A three-helix minibinder against a DUF4388 domain-containing protein

The target is a DUF4388 domain-containing protein from Deinococcus, and the chosen site sets two chemical problems at once. One part is a greasy, aromatic helix surface, rich in tryptophan and phenylalanine, which calls for nonpolar side chains. Beside it lies the start of the protein chain, a strand whose exposed backbone wants hydrogen-bonding partners. A small binder has to satisfy both without distorting its own fold. Structures and binding changes alike come from a prediction model's view of the interface; nothing here has been tested in the lab.

Target sequence: MTLWGQLEQYAFIDLVNFVNNQTGTLSLVKAYQGRTLEMYLVKGKLRTLHADGFRIQEQMRVREIIYTLISQYNGKFEFDNRKLRSECDFWLDMDLAQLLTQAAQDTMIPECELPRPHDKFVDACLDKPPTALIQSDTLQDKWQQIQPYLGCGISAAELTGQLFYSERELRVTLHRLLLAGAILPQPKLSERLPVQDQIQVAQGPVALPVKRLNDVKPSFSWSKSWRRFTRSLH

Starting minibinder: MKKKKIKLKFSKEELEEFIKEKIKTGSPLSTARLLFTIFEYLLDKKANRSVREELQEMANDYFEKKGIGLELEIDED

This is the structural model for those sequences.
């Protein structure tokens, strides 16, 4: 069975809901920076990801691609539950719906609540990890990568030169670490410098997950077609 | 708790309840998901080709002007 259409009319998040608990290949033709993505799903878990035929092996890059797809409306989709891959070819085990839910929550954080790209933070040097940190595997993983750079204070903008995360993802991560109590703002020496200009996120306005653009007005007579179909079962 | 695979057992009343539910939602993608489930059931029960073709025709009629293509069967038995 195959389903196809336009991402302009049916957003990626709606397709994830469609493929939930399904097994097959979801193809997004020219949907990622002009590239074609191929996702193999087993019961809604992403097991492989290819871009123009090349494997995307790193989980951080996979996450970045998924976050980007939320805001993109270009390209075509095709899902085919007969296009299967061998289990020996799997290198991912990521719940696609969970990734999108997390991306949607992170996208909904108001820009004014996020640290600016140049705001600096230091390690709070706690005796114990905060509870919010130990309860989140993804935040713990990011904490371990960021912590070595916190000795003299570092910003999200500086971290983009050290880590394979987007500036916005680093700003969100620093925000969560700050709320958890794992980091503190570095005291500013801004008395030596003029007031800062407003900082815009490089990716522009962050939209909520795009709702379906389809018209749901029923012009089709379900009762007439369904009666014909049920008659054929007998 | 484990999710069970849904095997649809089509009584006349069960089919009518499915129609009511899907008309109420009105979502083209949710309807496509239902048709995938029904077609898997028909294949599992080895339903006649004419029954499977009728389901495809109903899908074509429904998805006309909705911006979705759906193909339930490619094979030409």
């Amino acid at each position: 069975m195959t389903l196809w259409g336009q991402l302009e009319q049916y957003a990626f998040i709606d397709l994830v809901n469609f493929v939930n608990n399904q097994t097959g290949t979801l193809s997004l033709v020219k949907a990622y920076q002009g590239r074609t993505l191929e996702m193999y799903l087993v019961k809604g878990k992403l097991r492989t990801l290819h871009a123009d035929g090349f494997r995307i092996q790193e989980q951080m890059r996979v996450r970045e691609i998924i976050y980007t797809l939320i805001s993109q409306y270009n390209g075509k989709f095709e899902f085919d539950n007969r296009k299967l891959r061998s289990e020996c070819d799997f290198w991912l085990d990521m719940d696609l719906a969970q990734l999108l839910t997390q991306a949607a929550q992170d996208t909904m954080i108001p820009e004014c609540e996020l640290p600016r790209p140049h705001d600096k933070f230091v390690d709070a040097c706690l005796d114990k990890p905060p509870t919010a940190l130990i309860q989140s595997d993804t935040l713990q993983d990011k904490w371990q990568q960021i912590q070595p750079y916190l000795g003299c204070g570092i910003s999200a903008a500086e971290l983009t030169g050290q880590l394979f995360y987007s500036e916005r993802e680093l700003r969100v991560t620093l925000h969560r670490l700050l709320l958890a109590g794992a980091i503190l703002p570095q005291p500013k020496l801004s008395e030596r410098l003029p007031v800062q200009d407003q900082i815009q996120v490089a990716q522009g306005p962050v939209a909520l997950p795009v709702k379906r653009l389809n018209d749901v007005k029923p012009s089709f007579s379900w009762s007439k077609s369904w009666r014909r179909f049920t008659r054929s079962l007998h | 708790m484990k999710k069970k695979k849904i095997k649809l057992k089509f009584s006349k009343e069960e089919l009518e309840e499915f129609i009511k539910e899907k008309i109420k939602t009105g979502s083209p993608l949710s309807t496509a998901r239902l048709l995938f489930t029904i077609f898997e059931y028909l294949l599992d029960k080895k339903a006649n080709r004419s029954v499977r073709e009728e389901l495809q025709e109903m899908a074509n009629d429904y998805f006309e002007k909705k911006g979705i293509g759906l193909e339930l069967e490619i094979d030409e038995d």

In the starting design, binder helix 1 lays Leu15, Ile19 and Ile23 against target Trp222 and Trp226. Helix 2 brings Phe36 to the target's first residues and Arg33 to the backbone of target Phe18 and Asn20. Helix 3 covers target Phe229 and Trp222, and the binder's tail pairs with the target strand at Thr2 and Trp4. This is the first working design.

The first design carries Ile68Leu/Glu71Arg, both in the binder's tail. Ile68 packs against target Leu3 and Tyr10; Glu71 pairs through its backbone with target Thr2 and rests on Trp4. Computed binding goes down, and the working design stays as it is. Leu68 now meets Tyr10 only through a backbone hydrogen bond, and Arg71 pairs with Trp4 instead of Thr2. The pose shifts, and binder Lys66 and Gly69 lose their backbone hydrogen bonds to the target. Those losses probably matter, though the two mutations cannot be separated.

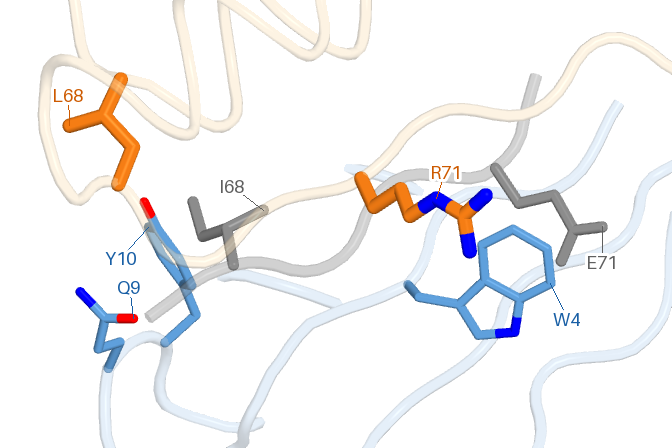
Close-up of Glu71Arg and Ile68Leu, old side chains gray, new ones orange and target Trp4, Gln9 and Tyr10 blue, with the old binder laid onto the new pose. Here and below, any dashes link polar atoms that lie close in one sampled model; a bond that most other predictions lack is treated as absent in the text.

Next comes Leu34Pro/Leu70Val. Leu34 lies within helix 2 and has no steady contact with the target, while Leu70, in the tail loop, packs on target Leu3. The pair is predicted to weaken binding severely, so it is dropped. The model gives no dependable placement, so no new contacts can be read. Proline fits poorly inside a helix, which may be the cause, but Leu70Val is not cleared.

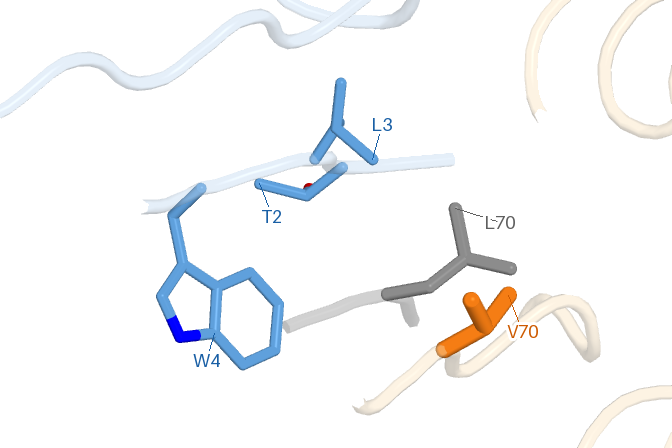
Close-up of Leu70Val near target Thr2, Leu3 and Trp4, with the variant laid onto the earlier design's pose.

Another design joins Ile6Tyr to Leu34Pro. Neither Ile6, near the start of the binder, nor Leu34 has a steady target contact. Predicted binding is again much weaker, and the working design is kept. Once more the complex has no reliable pose. Leu34Pro is common to both of these large drops, which fits a damaged helix 2 but does not prove it.

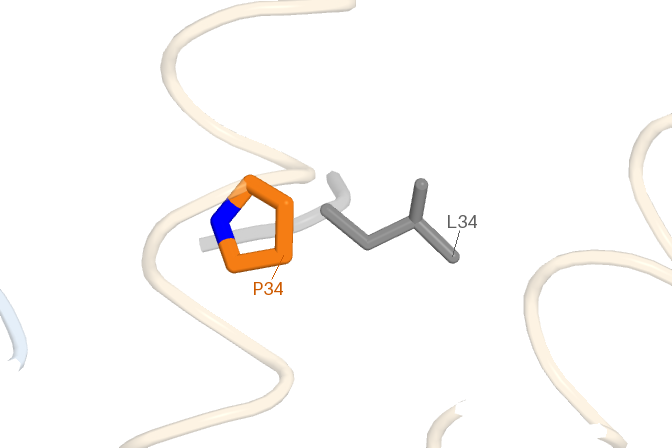
Close-up of Leu34Pro, with the variant laid onto the earlier design's pose and no target residue near enough to draw.

Leu42Gln/Asp61Asn changes two residues that do face the target: Leu42 on helix 2 packs on target Phe229, and Asp61 on helix 3 packs on Phe220. The pair is expected to reduce affinity and is not carried forward. The pose shifts, and neither new residue keeps a steady contact. Polar glutamine is likely a poor substitute for leucine beside a phenylalanine ring.

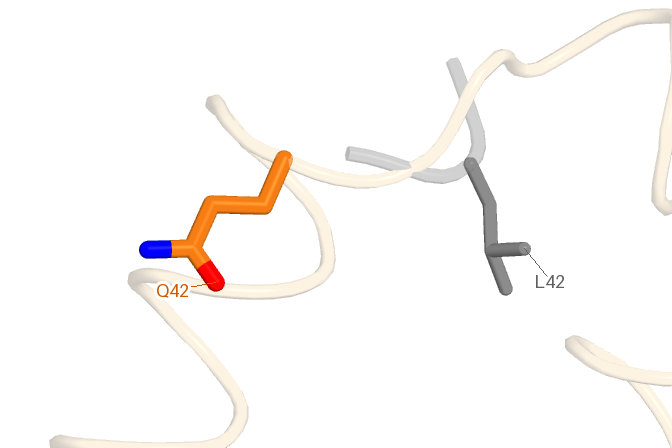
Close-up of Leu42Gln, with the old binder laid onto the new pose and no target residue near enough to draw.

Leu15Ile/Leu55Glu reaches the aromatic surface from two helices. Leu15 packs on target Trp226 and Leu55 on target Phe229. Computed binding goes down by a wide margin, leaving the working design unchanged. No trustworthy pose remains to show new contacts. A negative charge in place of leucine near Phe229 is the likelier problem, since isoleucine is still nonpolar, but the pair was only tried together.

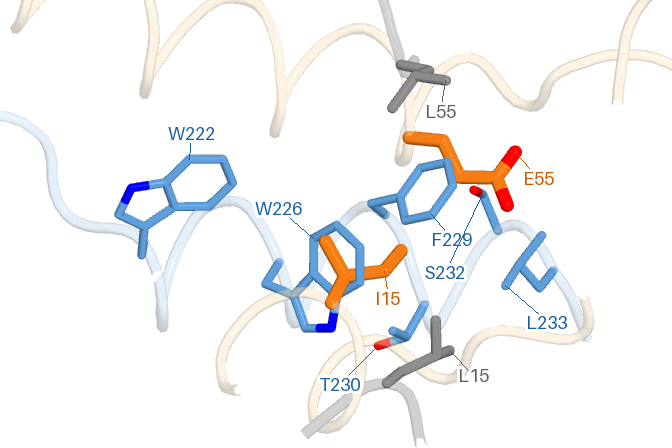
Close-up of Leu55Glu and Leu15Ile with target Trp222, Trp226, Phe229, Thr230, Ser232 and Leu233, the variant laid onto the earlier design's pose.

Gly67Phe/Leu70Arg returns to the tail loop. Gly67 sits close to target residues from Trp4 to Tyr10 without firm contact, and Leu70 packs on target Leu3. This design is predicted to bind far more weakly, and it is set aside. Its placement is too uncertain for contacts to be read. A bulky ring at a close-fitting glycine and a charge facing Leu3 are both plausible faults.

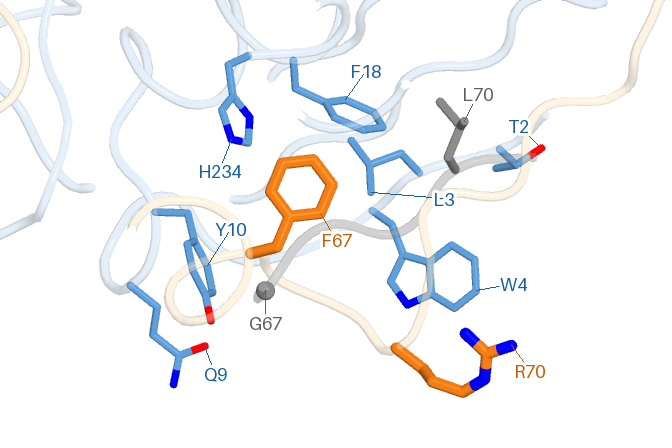
Close-up of Gly67Phe and Leu70Arg with target Thr2, Leu3, Trp4, Gln9, Tyr10, Phe18 and His234.

Phe18Ile/Glu71Arg brings Arg71 back with a different partner. Binder Phe18, on helix 1, has no steady target contact; Glu71 pairs with the backbone of target Thr2 and packs on Trp4. Here computed binding goes up, and both mutations enter the working design. Arg71 keeps the same pairing and packing, and Ile18 still touches nothing steadily. The pose shifts, but these contacts do not explain the gain.

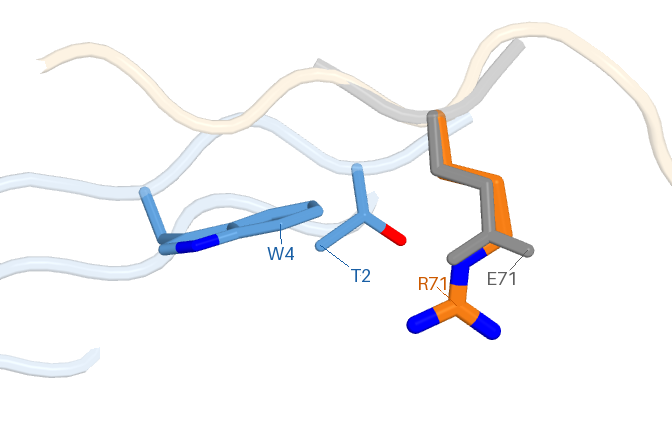
Close-up of Glu71Arg with target Thr2 and Trp4.

Phe36Met/Ile68Leu is built on that version. Phe36, on helix 2, packs on target Met1, Thr2, Leu3, Phe18 and Phe79, while Ile68 packs on Leu3 and Tyr10. The pair is expected to enhance affinity, and it too is carried forward. Met36 touches only Met1 and Leu3, and Leu68 offers a backbone hydrogen bond to Tyr10. With fewer contacts at these positions, the benefit may lie in the different overall pose, which flexible, still nonpolar methionine may accommodate.

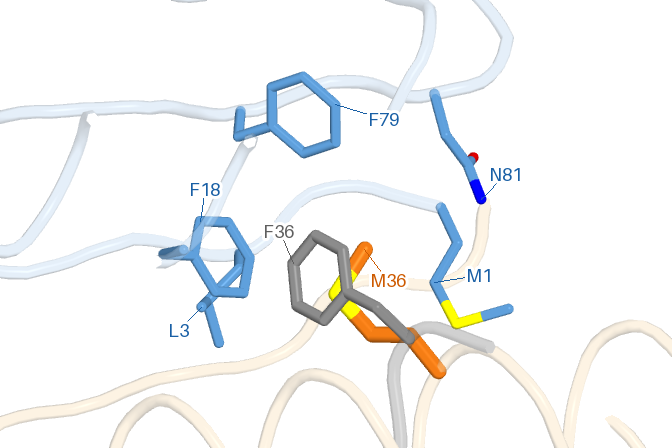
Close-up of Phe36Met with target Met1, Leu3, Phe18, Phe79 and Asn81, the old binder laid onto the new pose.

In Glu54Asp/Leu68Met, the first mutation shortens a helix 3 side chain that packs on target Phe229; the second alters the loop residue whose backbone bonds to target Tyr10. Predicted binding is much weaker, and the working design stands. Asp54 loses Phe229, perhaps because it is shorter, while Met68 keeps its backbone bond. The pose also shifts, and binder Lys12 gives up its contacts with target Trp226 and Thr230.

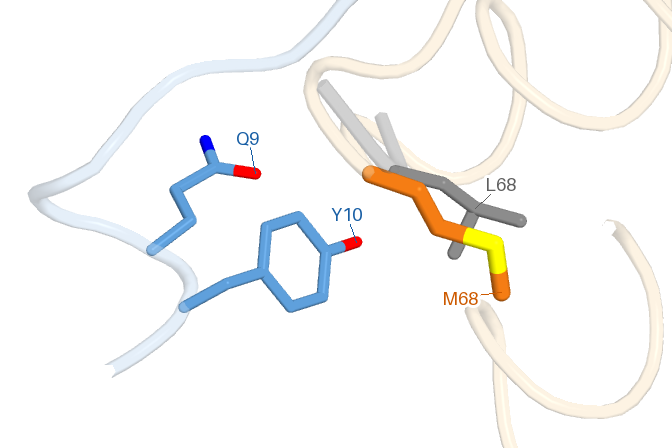
Close-up of Leu68Met with target Gln9 and Tyr10, the old binder laid onto the new pose.

Lys7Asp/Glu73Asp pairs a residue without steady target contact, Lys7, with one in the tail strand, Glu73, whose backbone pairs with target Thr2. The outcome is a predicted loss of binding, and neither mutation is kept. Asp73 holds that pairing and even adds a hydrogen bond to target Trp4. Elsewhere, however, Leu15 no longer packs on Trp226 and Glu16 loses its hydrogen bond to Ser223. Those helix 1 losses may outweigh the local gain.

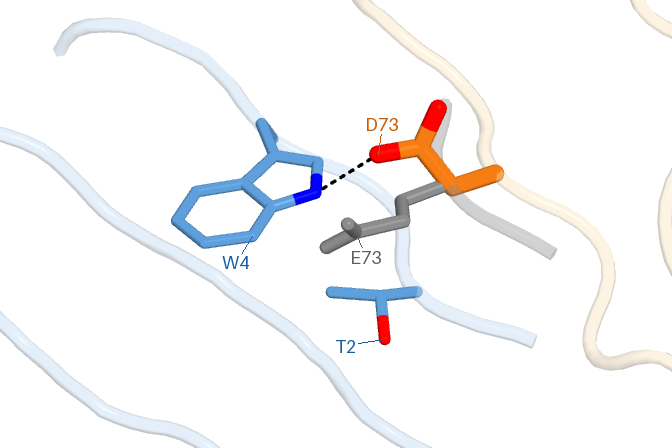
Close-up of Glu73Asp with target Thr2 and Trp4.

Ile6Tyr/Lys66His alters two positions that have no steady target contact in the working design. The pair is predicted to weaken binding, so the working design remains. Tyr6 still finds nothing steady, whereas His66 packs on target Val216 and Lys217 and bonds to the backbone of Lys217. At the same time, binder Lys12 loses its earlier contacts and comes near target Arg227, where like charges should repel.

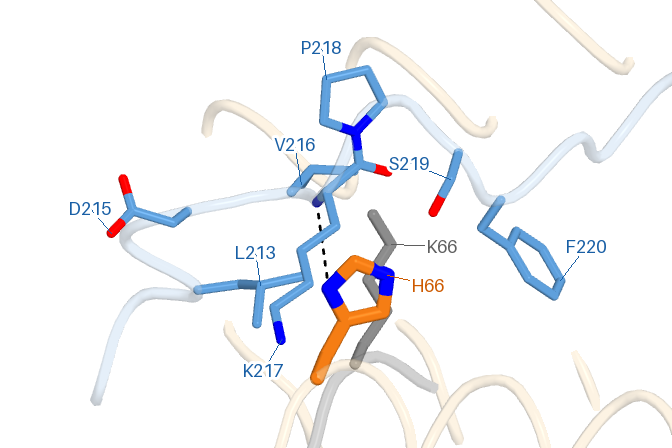
Close-up of Lys66His with target Leu213, Asp215, Val216, Lys217, Pro218, Ser219 and Phe220.

Lys7Asp/Leu34Pro again combines two residues without steady target contact. Computed binding falls steeply, and the design is discarded. There is no dependable pose to examine. Lys7Asp was also in the previous, milder loss with Glu73Asp, so the proline in helix 2 is the stronger suspect.

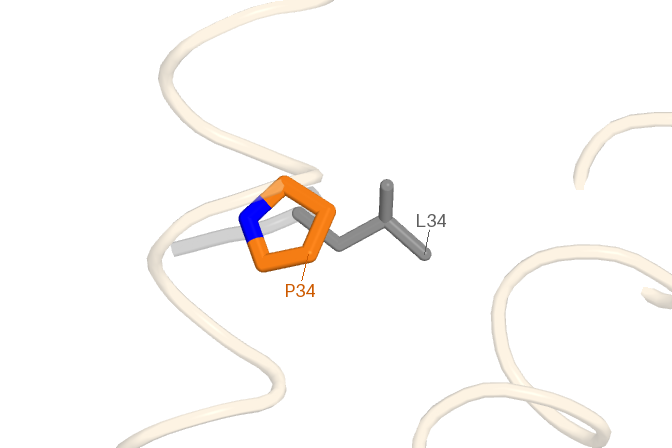
Close-up of Leu34Pro, with the variant laid onto the earlier design's pose and no target residue near enough to draw.

Glu16His/Leu72Pro touches both halves of the site. Glu16, on helix 1, hydrogen-bonds to target Ser223 and packs on Ser223 and Trp226; Leu72, in the tail strand, packs on Met1 and Leu3. The pair is expected to reduce affinity greatly, and the working design is retained. His16 has no steady contact, and Pro72 only comes near Met1. Losing both anchors is a sufficient explanation, though their shares are unknown.

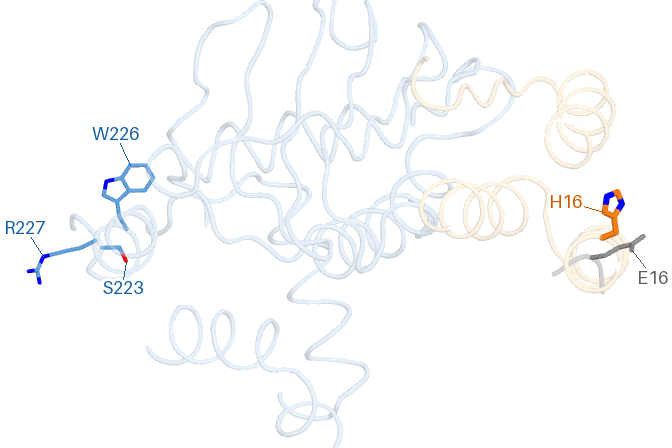
Close-up of Glu16His with target Ser223, Trp226 and Arg227.

Leu8Glu/Arg33Leu replaces Leu8, which has no steady target contact, and Arg33, whose side chain bonds to the backbone of target Phe18 and Asn20 while packing on Phe18 and Gln22. Predicted binding is weaker, and the pair is not adopted. Leu33 still packs on Phe18 and Gln22, but it cannot form hydrogen bonds through its side chain, a likely part of the cost.

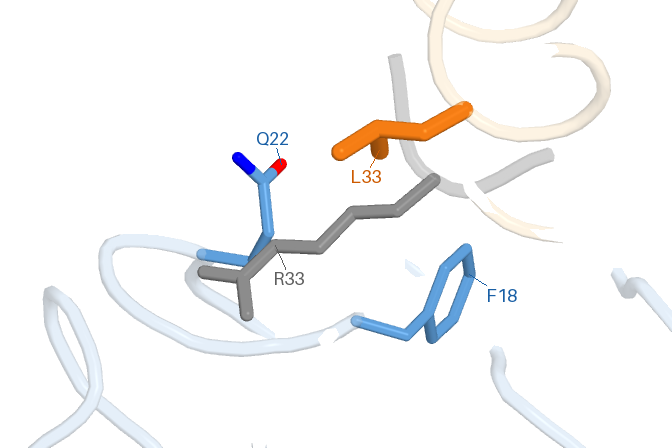
Close-up of Arg33Leu with target Phe18 and Gln22, the old binder laid onto the new pose.

Lys5Asn/Ser27Pro involves two loop residues, neither in steady contact with the target. Even so, computed binding goes down sharply, and the working design is unchanged. Asn5 and Pro27 make no steady contacts either. The pose shifts and Lys12 again loses Trp226 and Thr230, but direct contacts do not show why. Proline's rigidity just before helix 2 is one possibility.

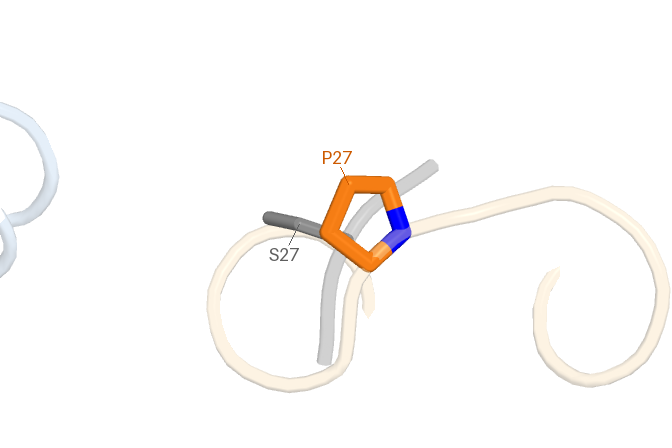
Close-up of Ser27Pro, with no target residue near enough to draw.

The best design overall therefore carries Phe18Ile, Phe36Met, Ile68Leu and Glu71Arg, and its predicted binding is far stronger than that of the starting minibinder.

Final minibinder: MKKKKIKLKFSKEELEEIIKEKIKTGSPLSTARLLMTIFEYLLDKKANRSVREELQEMANDYFEKKGLGLRLEIDED

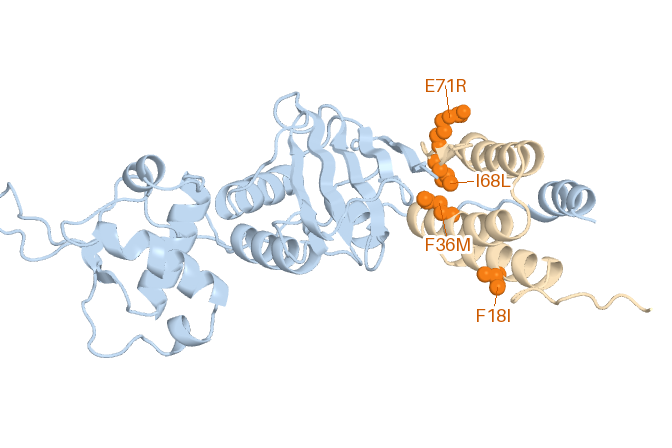
The whole final complex, target pale blue and binder pale orange, with the side chains that differ from the start as orange spheres.

What the predictions favor is a binder that keeps nonpolar side chains on the aromatic helix: Leu15, Ile19 and Ile23 against target Trp222 and Trp226, and Leu42, Leu55 and Met58 around Trp226 and Phe229. Polar or charged replacements at 42 and 55 appear only in losing pairs. Around this greasy core, a few polar anchors seem worth keeping: Glu16 to Ser223, Arg33 to the backbone of Phe18 and Asn20, and Lys12 to Trp226 and Thr230. Glu54 also appears better able than aspartate to reach Phe229.

At the target's first strand, the tail should keep its backbone pairing, with Leu72 packed on Met1 and Leu3. Gly67 is best left small and Leu70 nonpolar, though each was changed only alongside another mutation. Met36 suits the final pose. Leu68 and Arg71 depend on context, since together they lose in the starting design yet both belong to the best one. Proline is the clearest thing to avoid: at 34, 27 and 72 it accompanies only large predicted losses, including at positions that never steadily touch the target.